# Design review: a nanobody against NuoE

The target is bacterial NADH-quinone oxidoreductase subunit NuoE.

Target sequence: MLPEQIRAELEIRIAEADHPQELAVDVMLAFQEAAGYLSERALETAAAMLKMHSLEIEEIATFYTFIYREPVGRNVIHVCDSVICWLDGSESLMDYICRKLGIAPGQTTADGKFTLLPACCLGYCDRSPAMMINRKVYGHLSRDRIDDILARFEREEPA

Starting nanobody, numbered sequentially along the chain: QVQLVESGGGLVQAGGSLRLSCAASGLIISLLYLGWFRQAPGKEREFVAAIYLSGSTYYADSVKGRFTISRDNSKNTQYLQMNSLKPEDTAVYYCAAREGPFSRRREDYDYWGQGTQVTVSS

The predicted pose of the binder on its target:
């Protein structure tokens, strides 16, 4: 569930809002940070807080890129699947990362460190080839840059 | 690689106005919770204002009604409009961004600018 202070702050913002349903993503992301993903119970609680029908909030959750309805790894990689996100004309960015991590799109590595998700347009195609890890953008990617970036996240493993 | 750069600080007379800007690179600000903090000499860094992903805003009591936070996603920049400035508003103002939900605590923010000095003379 939400930390008490976070819930109280959100309830104040909901009460003050002209259109409280506009806070749906904010409320759902708060639940997700507490639990690592947005469970069905958490979604129902969010809907109740916002006085929304569960189908309404479910539709928003389905369209929002950073809401995870299933457990995910420690680091979530979003890869642009646009035709301009190719490393050298012969291999897509998605294909390279799948090979490097040993997983298919939508999967989590065996050590739980990475989940790889495809993404439509994320608004940073001018930096292609590009990916986002968590919410940080990495652009103008090459195989070497990808390797360096992933190695940094692999080194941040807690015991 | 990730950078938040504040500008717009300076010296202003009490009752005056300033507009602070915070340009971001390496981050997409429409996907982050954005905020402003300030630190007066000898004091702890304190919360000033924040903007939610929805665009809803939240202010510290000491600045409510006088300060306005906003953002321009097309310029990847957030702003703090400061009106009716008082000498007690004198501080270094910091732009901050957070990947998680809104927080008033400085230790919860992931990205920080270098700060810009605001001095309000009487």
């Amino acid at each position: 569930m939400l930390p008490e202070q976070i819930r109280a702050e959100l309830e104040i913002r909901i009460a003050e809002a002209d259109h409280p349903q506009e806070l749906a993503v904010d409320v759902m992301l708060a639940f997700q940070e507490a639990a690592g993903y947005l469970s069905e119970r958490a979604l129902e609680t969010a809907a109740a807080m916002l006085k929304m029908h569960s189908l309404e909030i479910e539709e928003i959750a389905t369209f929002y890129t950073f809401i995870y309805r299933e457990p995910v790894g420690r680091n979530v990689i979003h890869v642009c699947d646009s035709v301009i996100c190719w490393l050298d004309g012969s291999e897509s960015l998605m294909d390279y990362i799948c090979r490097k991590l040993g997983i298919a799109p939508g999967q989590t590595t065996a050590d739980g460190k990475f989940t790889l998700l495809p993404a439509c347009c994320l608004g940073y195609c001018d930096r292609s080839p590009a990916m986002m890890i968590n919410r940080k953008v990495y652009g103008h990617l090459s195989r070497d840059r990808i390797d360096d970036i992933l190695a940094r996240f692999e080194r941040e493993e807690p015991a | 690689q990730v950078q938040l750069v504040e500008s717009g600080g300076g010296l202003v007379q009490a009752g005056g106005s300033l507009r602070l800007s915070c340009a971001a690179s390496g981050l997409i600000i429409s996907l982050l919770y954005l905020g402003w903090f300030r630190q007066a000499p000898g004091k702890e860094r304190e919360f000033v204002a924040a903007i939610y992903l929805s665009g809803s805003t939240y202010y510290a009591d000491s600045v409510k009604g006088r300060f306005t936070i906003s953002r321009d996603n097309s310029k990847n920049t957030q702003y703090l409009q400061m009106n009716s400035l008082k000498p007690e508003d004198t501080a270094v103002y910091y732009c901050a961004a957070r990947e998680g939900p809104f927080s008033r605590r400085r230790e919860d923010y992931d990205y920080w600018g270098q700060g810009t000095q605001v001095t309000v003379s009487s």

All structures and binding changes here are computed predictions, not laboratory measurements.

## Step 1: Y52F and P101S

Together, Y52F and P101S are expected to hurt binding. In the starting nanobody, Y52 in CDR2 rests against target R13 and D26, and P101 in CDR3 against target A30 and E33. The variant loses a hydroxyl and a rigid ring, but cannot be placed reliably, so the cause is unclear. The starting design remains the current lead.

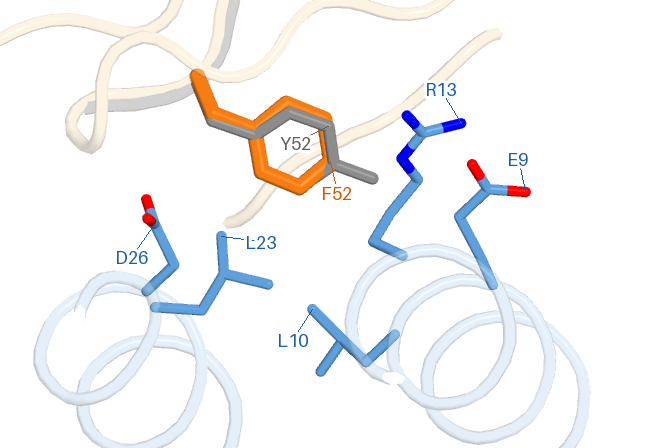
Y52F overlaid on the earlier pose, with the old side chain gray, the new one orange and target residues, including R13 and D26, blue. Dashes in these pictures mark polar contacts in a single prediction; a bond that most other predictions lack is treated as absent in the text.

## Step 2: L31E and S54N

Pairing L31E with S54N is also expected to hurt, and neither is kept. In CDR1, L31 lies against target F66 and M132, while S54 in CDR2 hydrogen-bonds to target D26. The new contacts are uncertain. A charge beside hydrophobic residues could be costly, as could a bulkier group at D26.

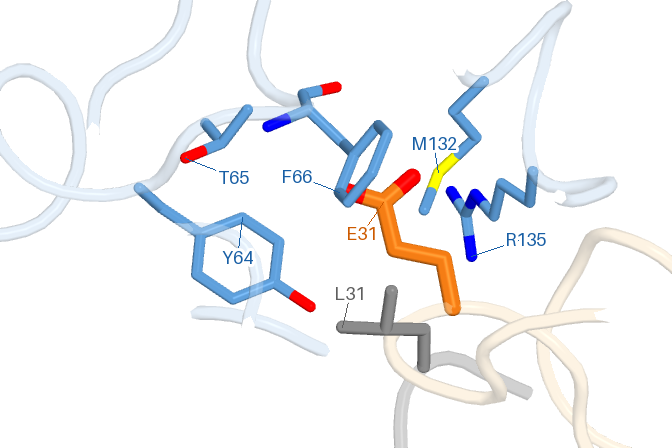
L31E superimposed on the earlier pose, near target F66, M132 and R135.

## Step 3: P101S

On its own, P101S is expected to hurt the current lead, so proline stays. Its ring contacts target A30 and E33. Without a dependable placement for the serine variant, the contacts cannot explain the loss in this background.

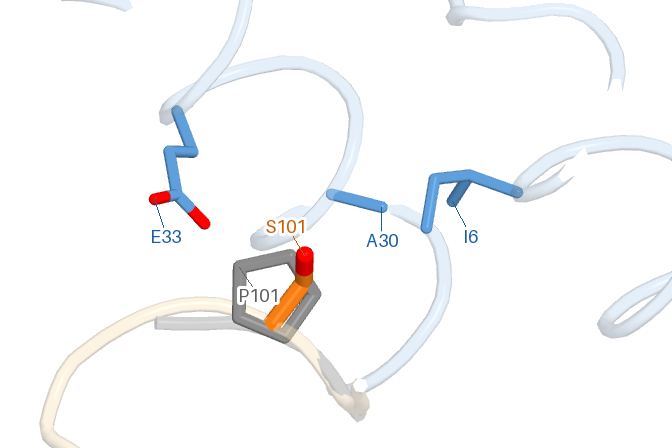
P101S laid onto the earlier pose, beside target I6, A30 and E33.

## Step 4: L53I

L53I is expected to make little difference and is not adopted. Either residue at this CDR2 position has a backbone hydrogen bond with target D26, and their similar size and hydrophobicity probably make them interchangeable.

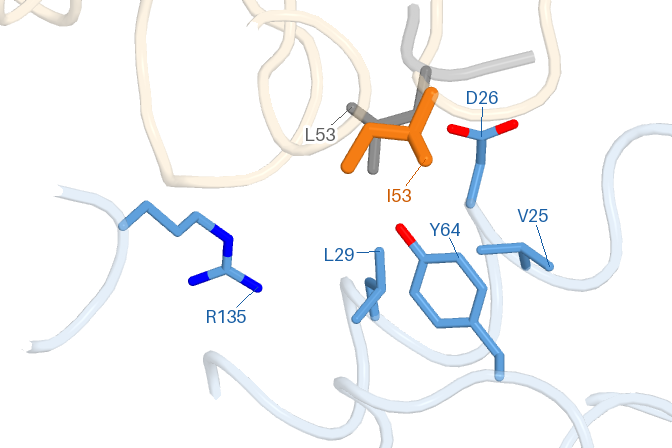
L53I among target V25, D26, L29 and Y64.

## Step 5: P101L

Predicted binding holds steady with P101L, leaving the current lead unchanged. Leucine keeps proline's contacts with target A30 and E33, reaches target I6 and adds a backbone hydrogen bond with E33. However, binder R98 loses its salt bridge to that glutamate, which may cancel the gains.

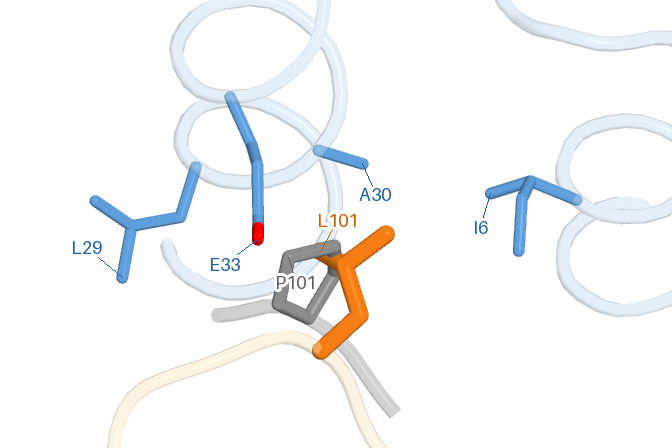
P101L with target I6, L29, A30 and E33.

## Step 6: Y58R

Y58R is expected to hurt and is dropped. This CDR2 tyrosine lies against target E9 and R13, whereas the arginine's contacts are uncertain. Losing the aromatic surface, or bringing a positive charge near R13, may outweigh any attraction to E9.

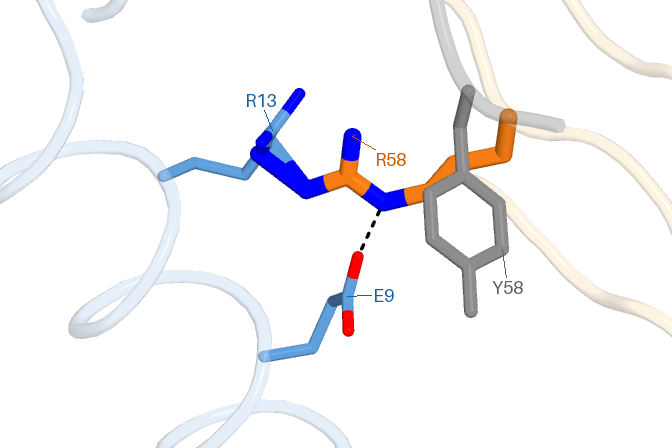
Y58R beside target E9 and R13.

## Step 7: L53H

The prediction for L53H is that it hurts, so leucine stays. Its backbone hydrogen bond with target D26 cannot be confirmed in the variant, whose position is poorly defined. Since isoleucine is tolerated, the site may prefer an aliphatic side chain to a polar ring.

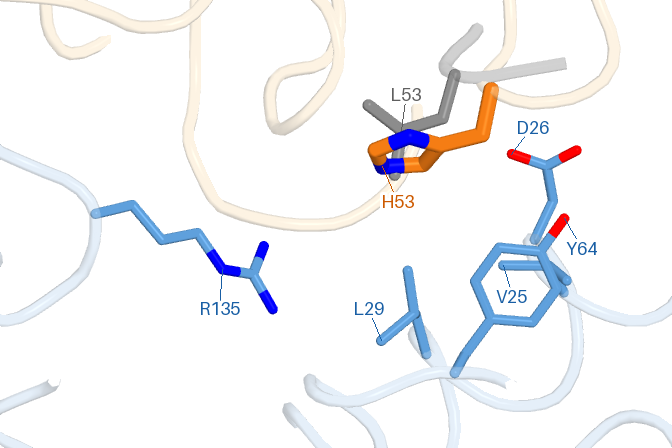
L53H near target V25, D26, L29 and Y64.

## Step 8: L32Y and L53A

Combining L32Y and L53A is expected to hurt, and both are discarded. In the current lead, L32 in CDR1 touches target R135, and binder L53 has its backbone bond with target D26. No trustworthy arrangement emerges for the variant. Tyrosine might crowd its site, or alanine might leave a gap.

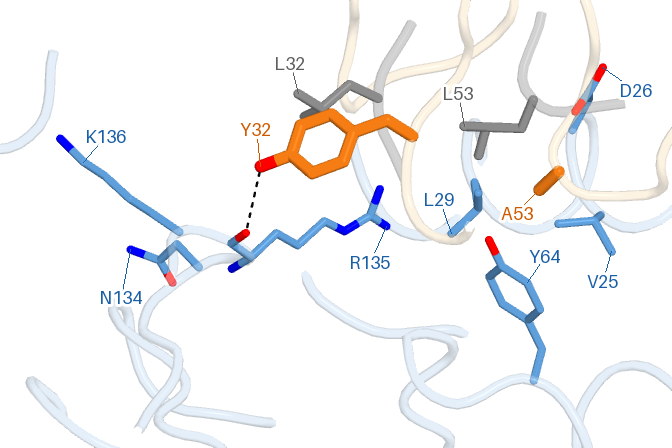
L32Y and L53A with target residues including D26, L29 and R135.

## Step 9: R104N

R104N, in CDR3, is expected to hurt and is set aside. The arginine only grazes target E9, and the asparagine variant has no clear placement. So slight a contact explains little, although longer-range charge attraction may contribute.

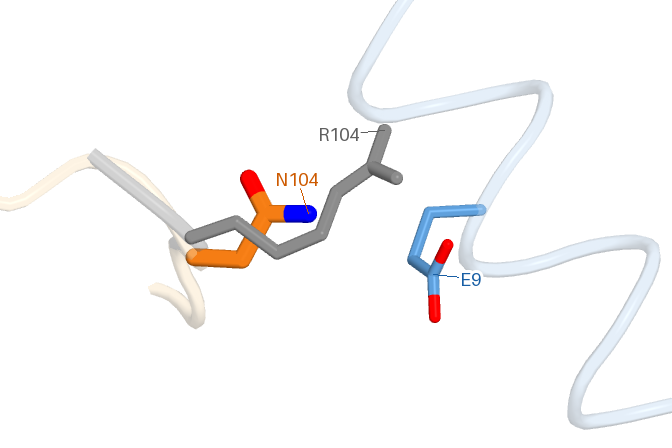
R104N overlaid on the earlier pose, next to target E9.

## Step 10: F102Y

With F102Y, binding is expected to suffer, so the current lead stands. This CDR3 phenylalanine only brushes target I6 and E9. The tyrosine's contacts are unresolved, leaving the cost of the added hydroxyl unexplained.

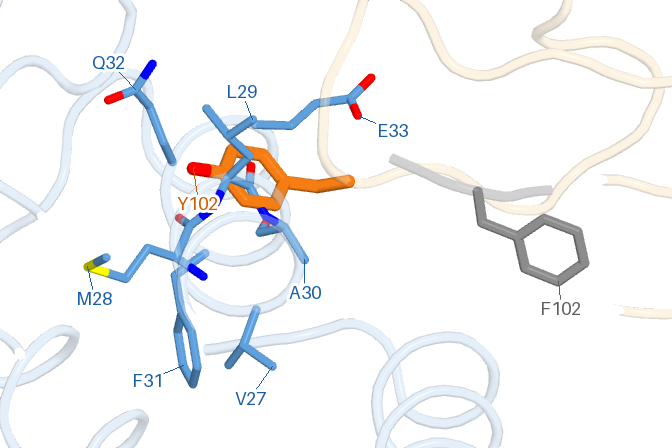
F102Y superimposed on the earlier pose, with target residues V27 through E33.

## Step 11: L53N and P101D

L53N plus P101D is expected to hurt and goes no further. Binder L53 has a backbone bond with target D26, and binder P101 meets target A30 and E33, but their replacements cannot be positioned reliably. Aspartate may repel E33, and asparagine may be too polar for position 53; the effects are not separable.

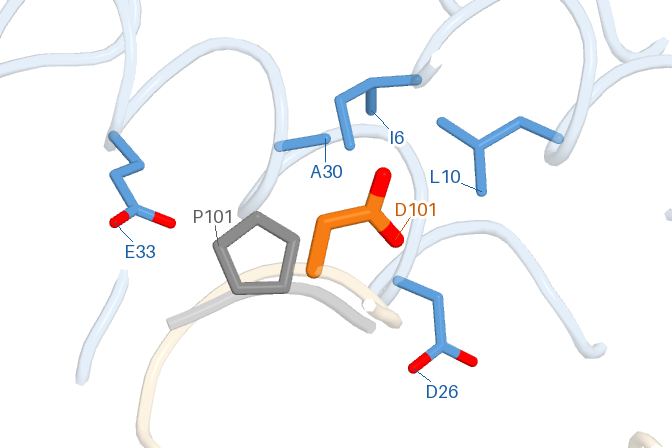
P101D laid onto the earlier pose, near target D26, A30 and E33.

## Step 12: L31F and Y52F

Together, L31F and Y52F are expected to help, and both enter the current lead. Binder F31 retains leucine's contacts with target F66 and M132 and its backbone hydrogen bond with target R135. Binder F52 still meets target D26 but no longer R13. An aromatic ring at 31 plausibly fills the hydrophobic patch better, though this step alone cannot credit either mutation.

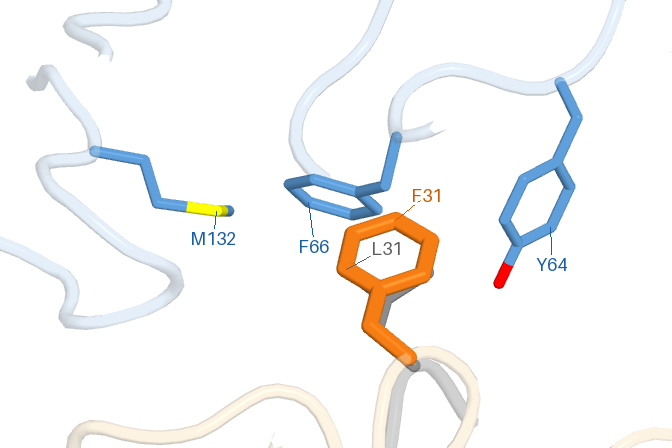
L31F beside target Y64, F66 and M132.

## Step 13: R104I

No real change is expected from R104I, and arginine is retained. Both side chains merely skim target Q5. Position 104 therefore seems not to need a positive charge in this background, which weakens a purely electrostatic reading of step 9.

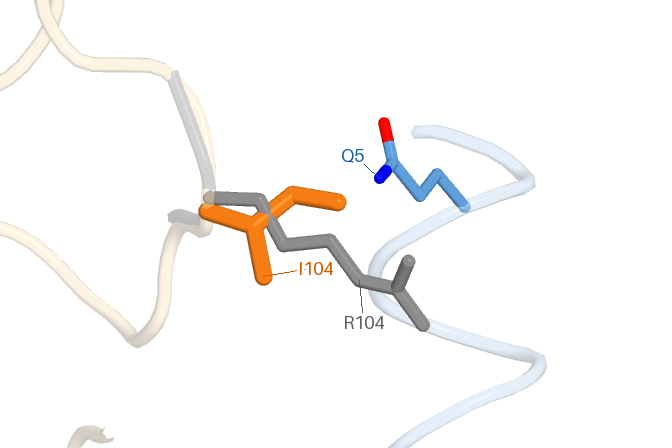
R104I next to target Q5.

## Step 14: S54Q and P101N

S54Q with P101N is expected to hurt badly, and neither is kept. In the current lead, S54 touches target L23 and makes backbone and side-chain hydrogen bonds with target D26, while binder P101 sits against target A30 and E33. The variant's geometry is uncertain. As in step 2, a larger amide may fit poorly at D26, but again a second mutation could be responsible.

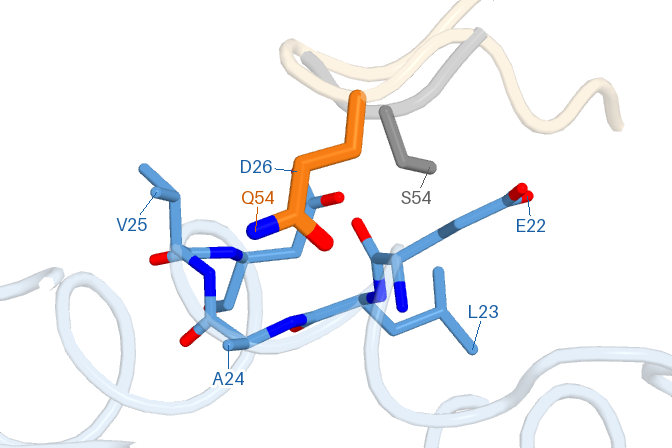
S54Q overlaid on the earlier pose, with target residues E22 through D26.

## Step 15: L32Y and L53V

The pair L32Y and L53V is expected to hurt severely and is rejected. Neither the contact of binder L32 with target R135 nor the bond of binder L53 with target D26 can be traced reliably afterward. Tyrosine at 32 is a suspect shared with step 8, but both variants also shrink residue 53.

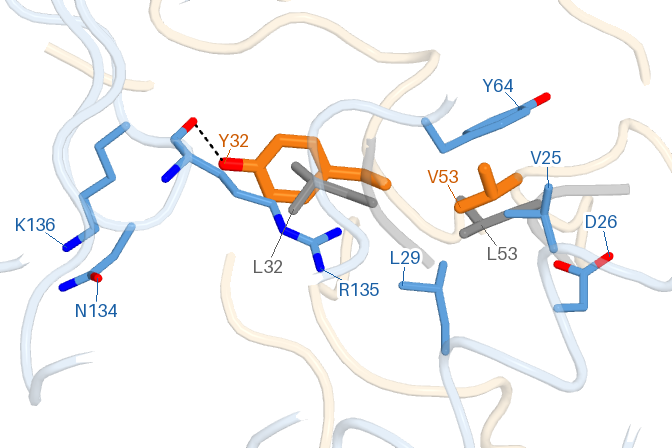
L32Y and L53V with target residues including D26, L29 and R135.

## Step 16: F102S

F102S is expected to neither help nor hurt, so phenylalanine stays. Its contact with target E9 gives way to serine's glancing touch on target I6. Meanwhile, binder F31 gains contact with target L122 and binder P101 with target I6, perhaps compensating for the missing ring.

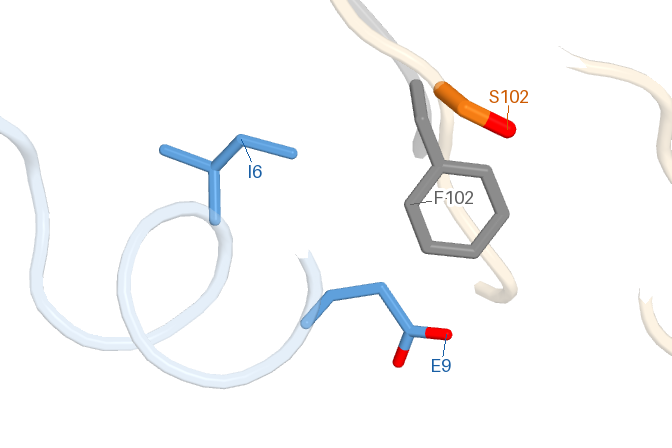
F102S near target I6 and E9.

## Step 17: P101S

This time P101S is expected to help greatly, and it joins the current lead. Where proline only leans on target A30 and E33, serine contacts target L29 and A30 and makes backbone and side-chain hydrogen bonds with E33. Its amide NH and hydroxyl, both absent in proline, suit a carboxylate partner. Binder Y33, F52 and F102 also gain contacts with target L29, L23 and I6, respectively, suggesting a closer overall fit.

The same mutation is unfavorable in step 3, as is its pairing with Y52F in step 1. The present design differs from that pair only by L31F, so serine's benefit appears to depend on binder F31.

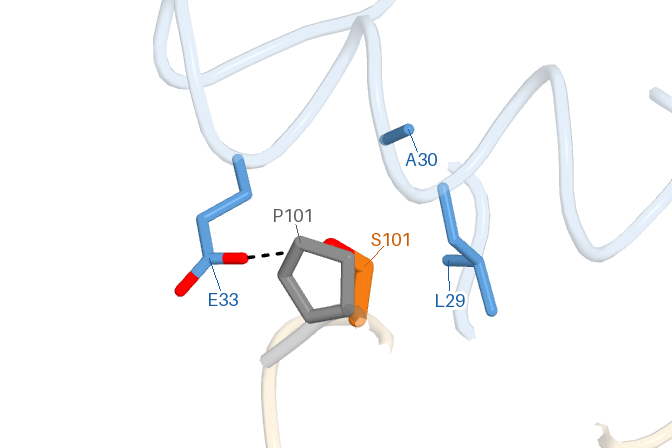
P101S beside target L29, A30 and E33.

## Step 18: G100S

G100S is expected to hurt, and glycine is kept. This CDR3 residue lightly touches target L29, E33 and R135. Serine presses against E33, but binder F52 loses target L23 and binder S101 loses target L29. Glycine's small size or flexibility may let the loop settle more closely.

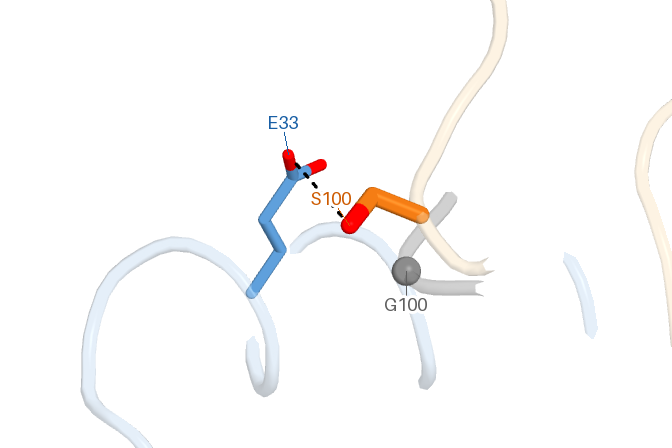
G100S next to target E33.

## What the predictions favor

The best design comes from step 17 and carries L31F, Y52F and P101S. It is predicted to bind far better than the start, with moderate confidence in the modelled interface.

Final sequence: QVQLVESGGGLVQAGGSLRLSCAASGLIISFLYLGWFRQAPGKEREFVAAIFLSGSTYYADSVKGRFTISRDNSKNTQYLQMNSLKPEDTAVYYCAAREGSFSRRREDYDYWGQGTQVTVSS

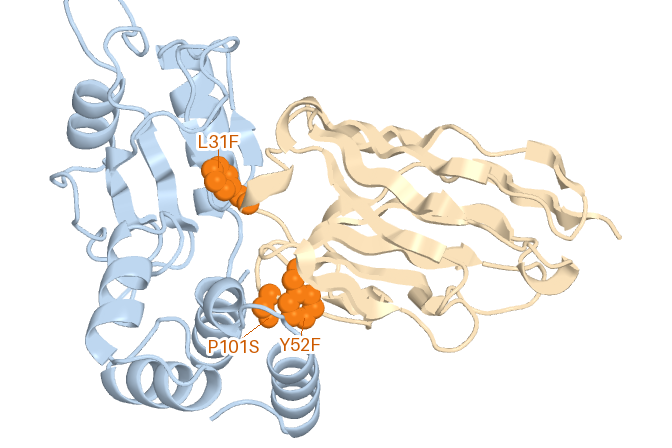
The final complex, with the target pale blue, the binder pale orange and the L31F, Y52F and P101S side chains as orange spheres.

The predictions favor hydrophobic CDR1 residues, I28 and an aromatic F31, on the target patch formed by F66, L122, Y124, M132 and V137, with binder L32 against target R135. They also favor hydrogen-bond donors at the target's acidic residues: binder Y33 and S54 at D26, and binder S101 at E33, alongside a salt bridge from binder R98. S101 is favored only with F31 present, in a design that also carries F52.

Elsewhere on the binder, they favor leucine or isoleucine at 53, tyrosine at 58 and glycine at 100. Positions 102 and 104 tolerate serine and isoleucine, respectively, in the step 12 design. The single mutations to avoid, in the backgrounds tried, are L53H, Y58R, G100S, F102Y and R104N. Acidic residues at 31 or 101, amides at 53, 54 or 101, tyrosine at 32 and smaller residues at 53 also look unfavorable, though that evidence comes only from paired mutations.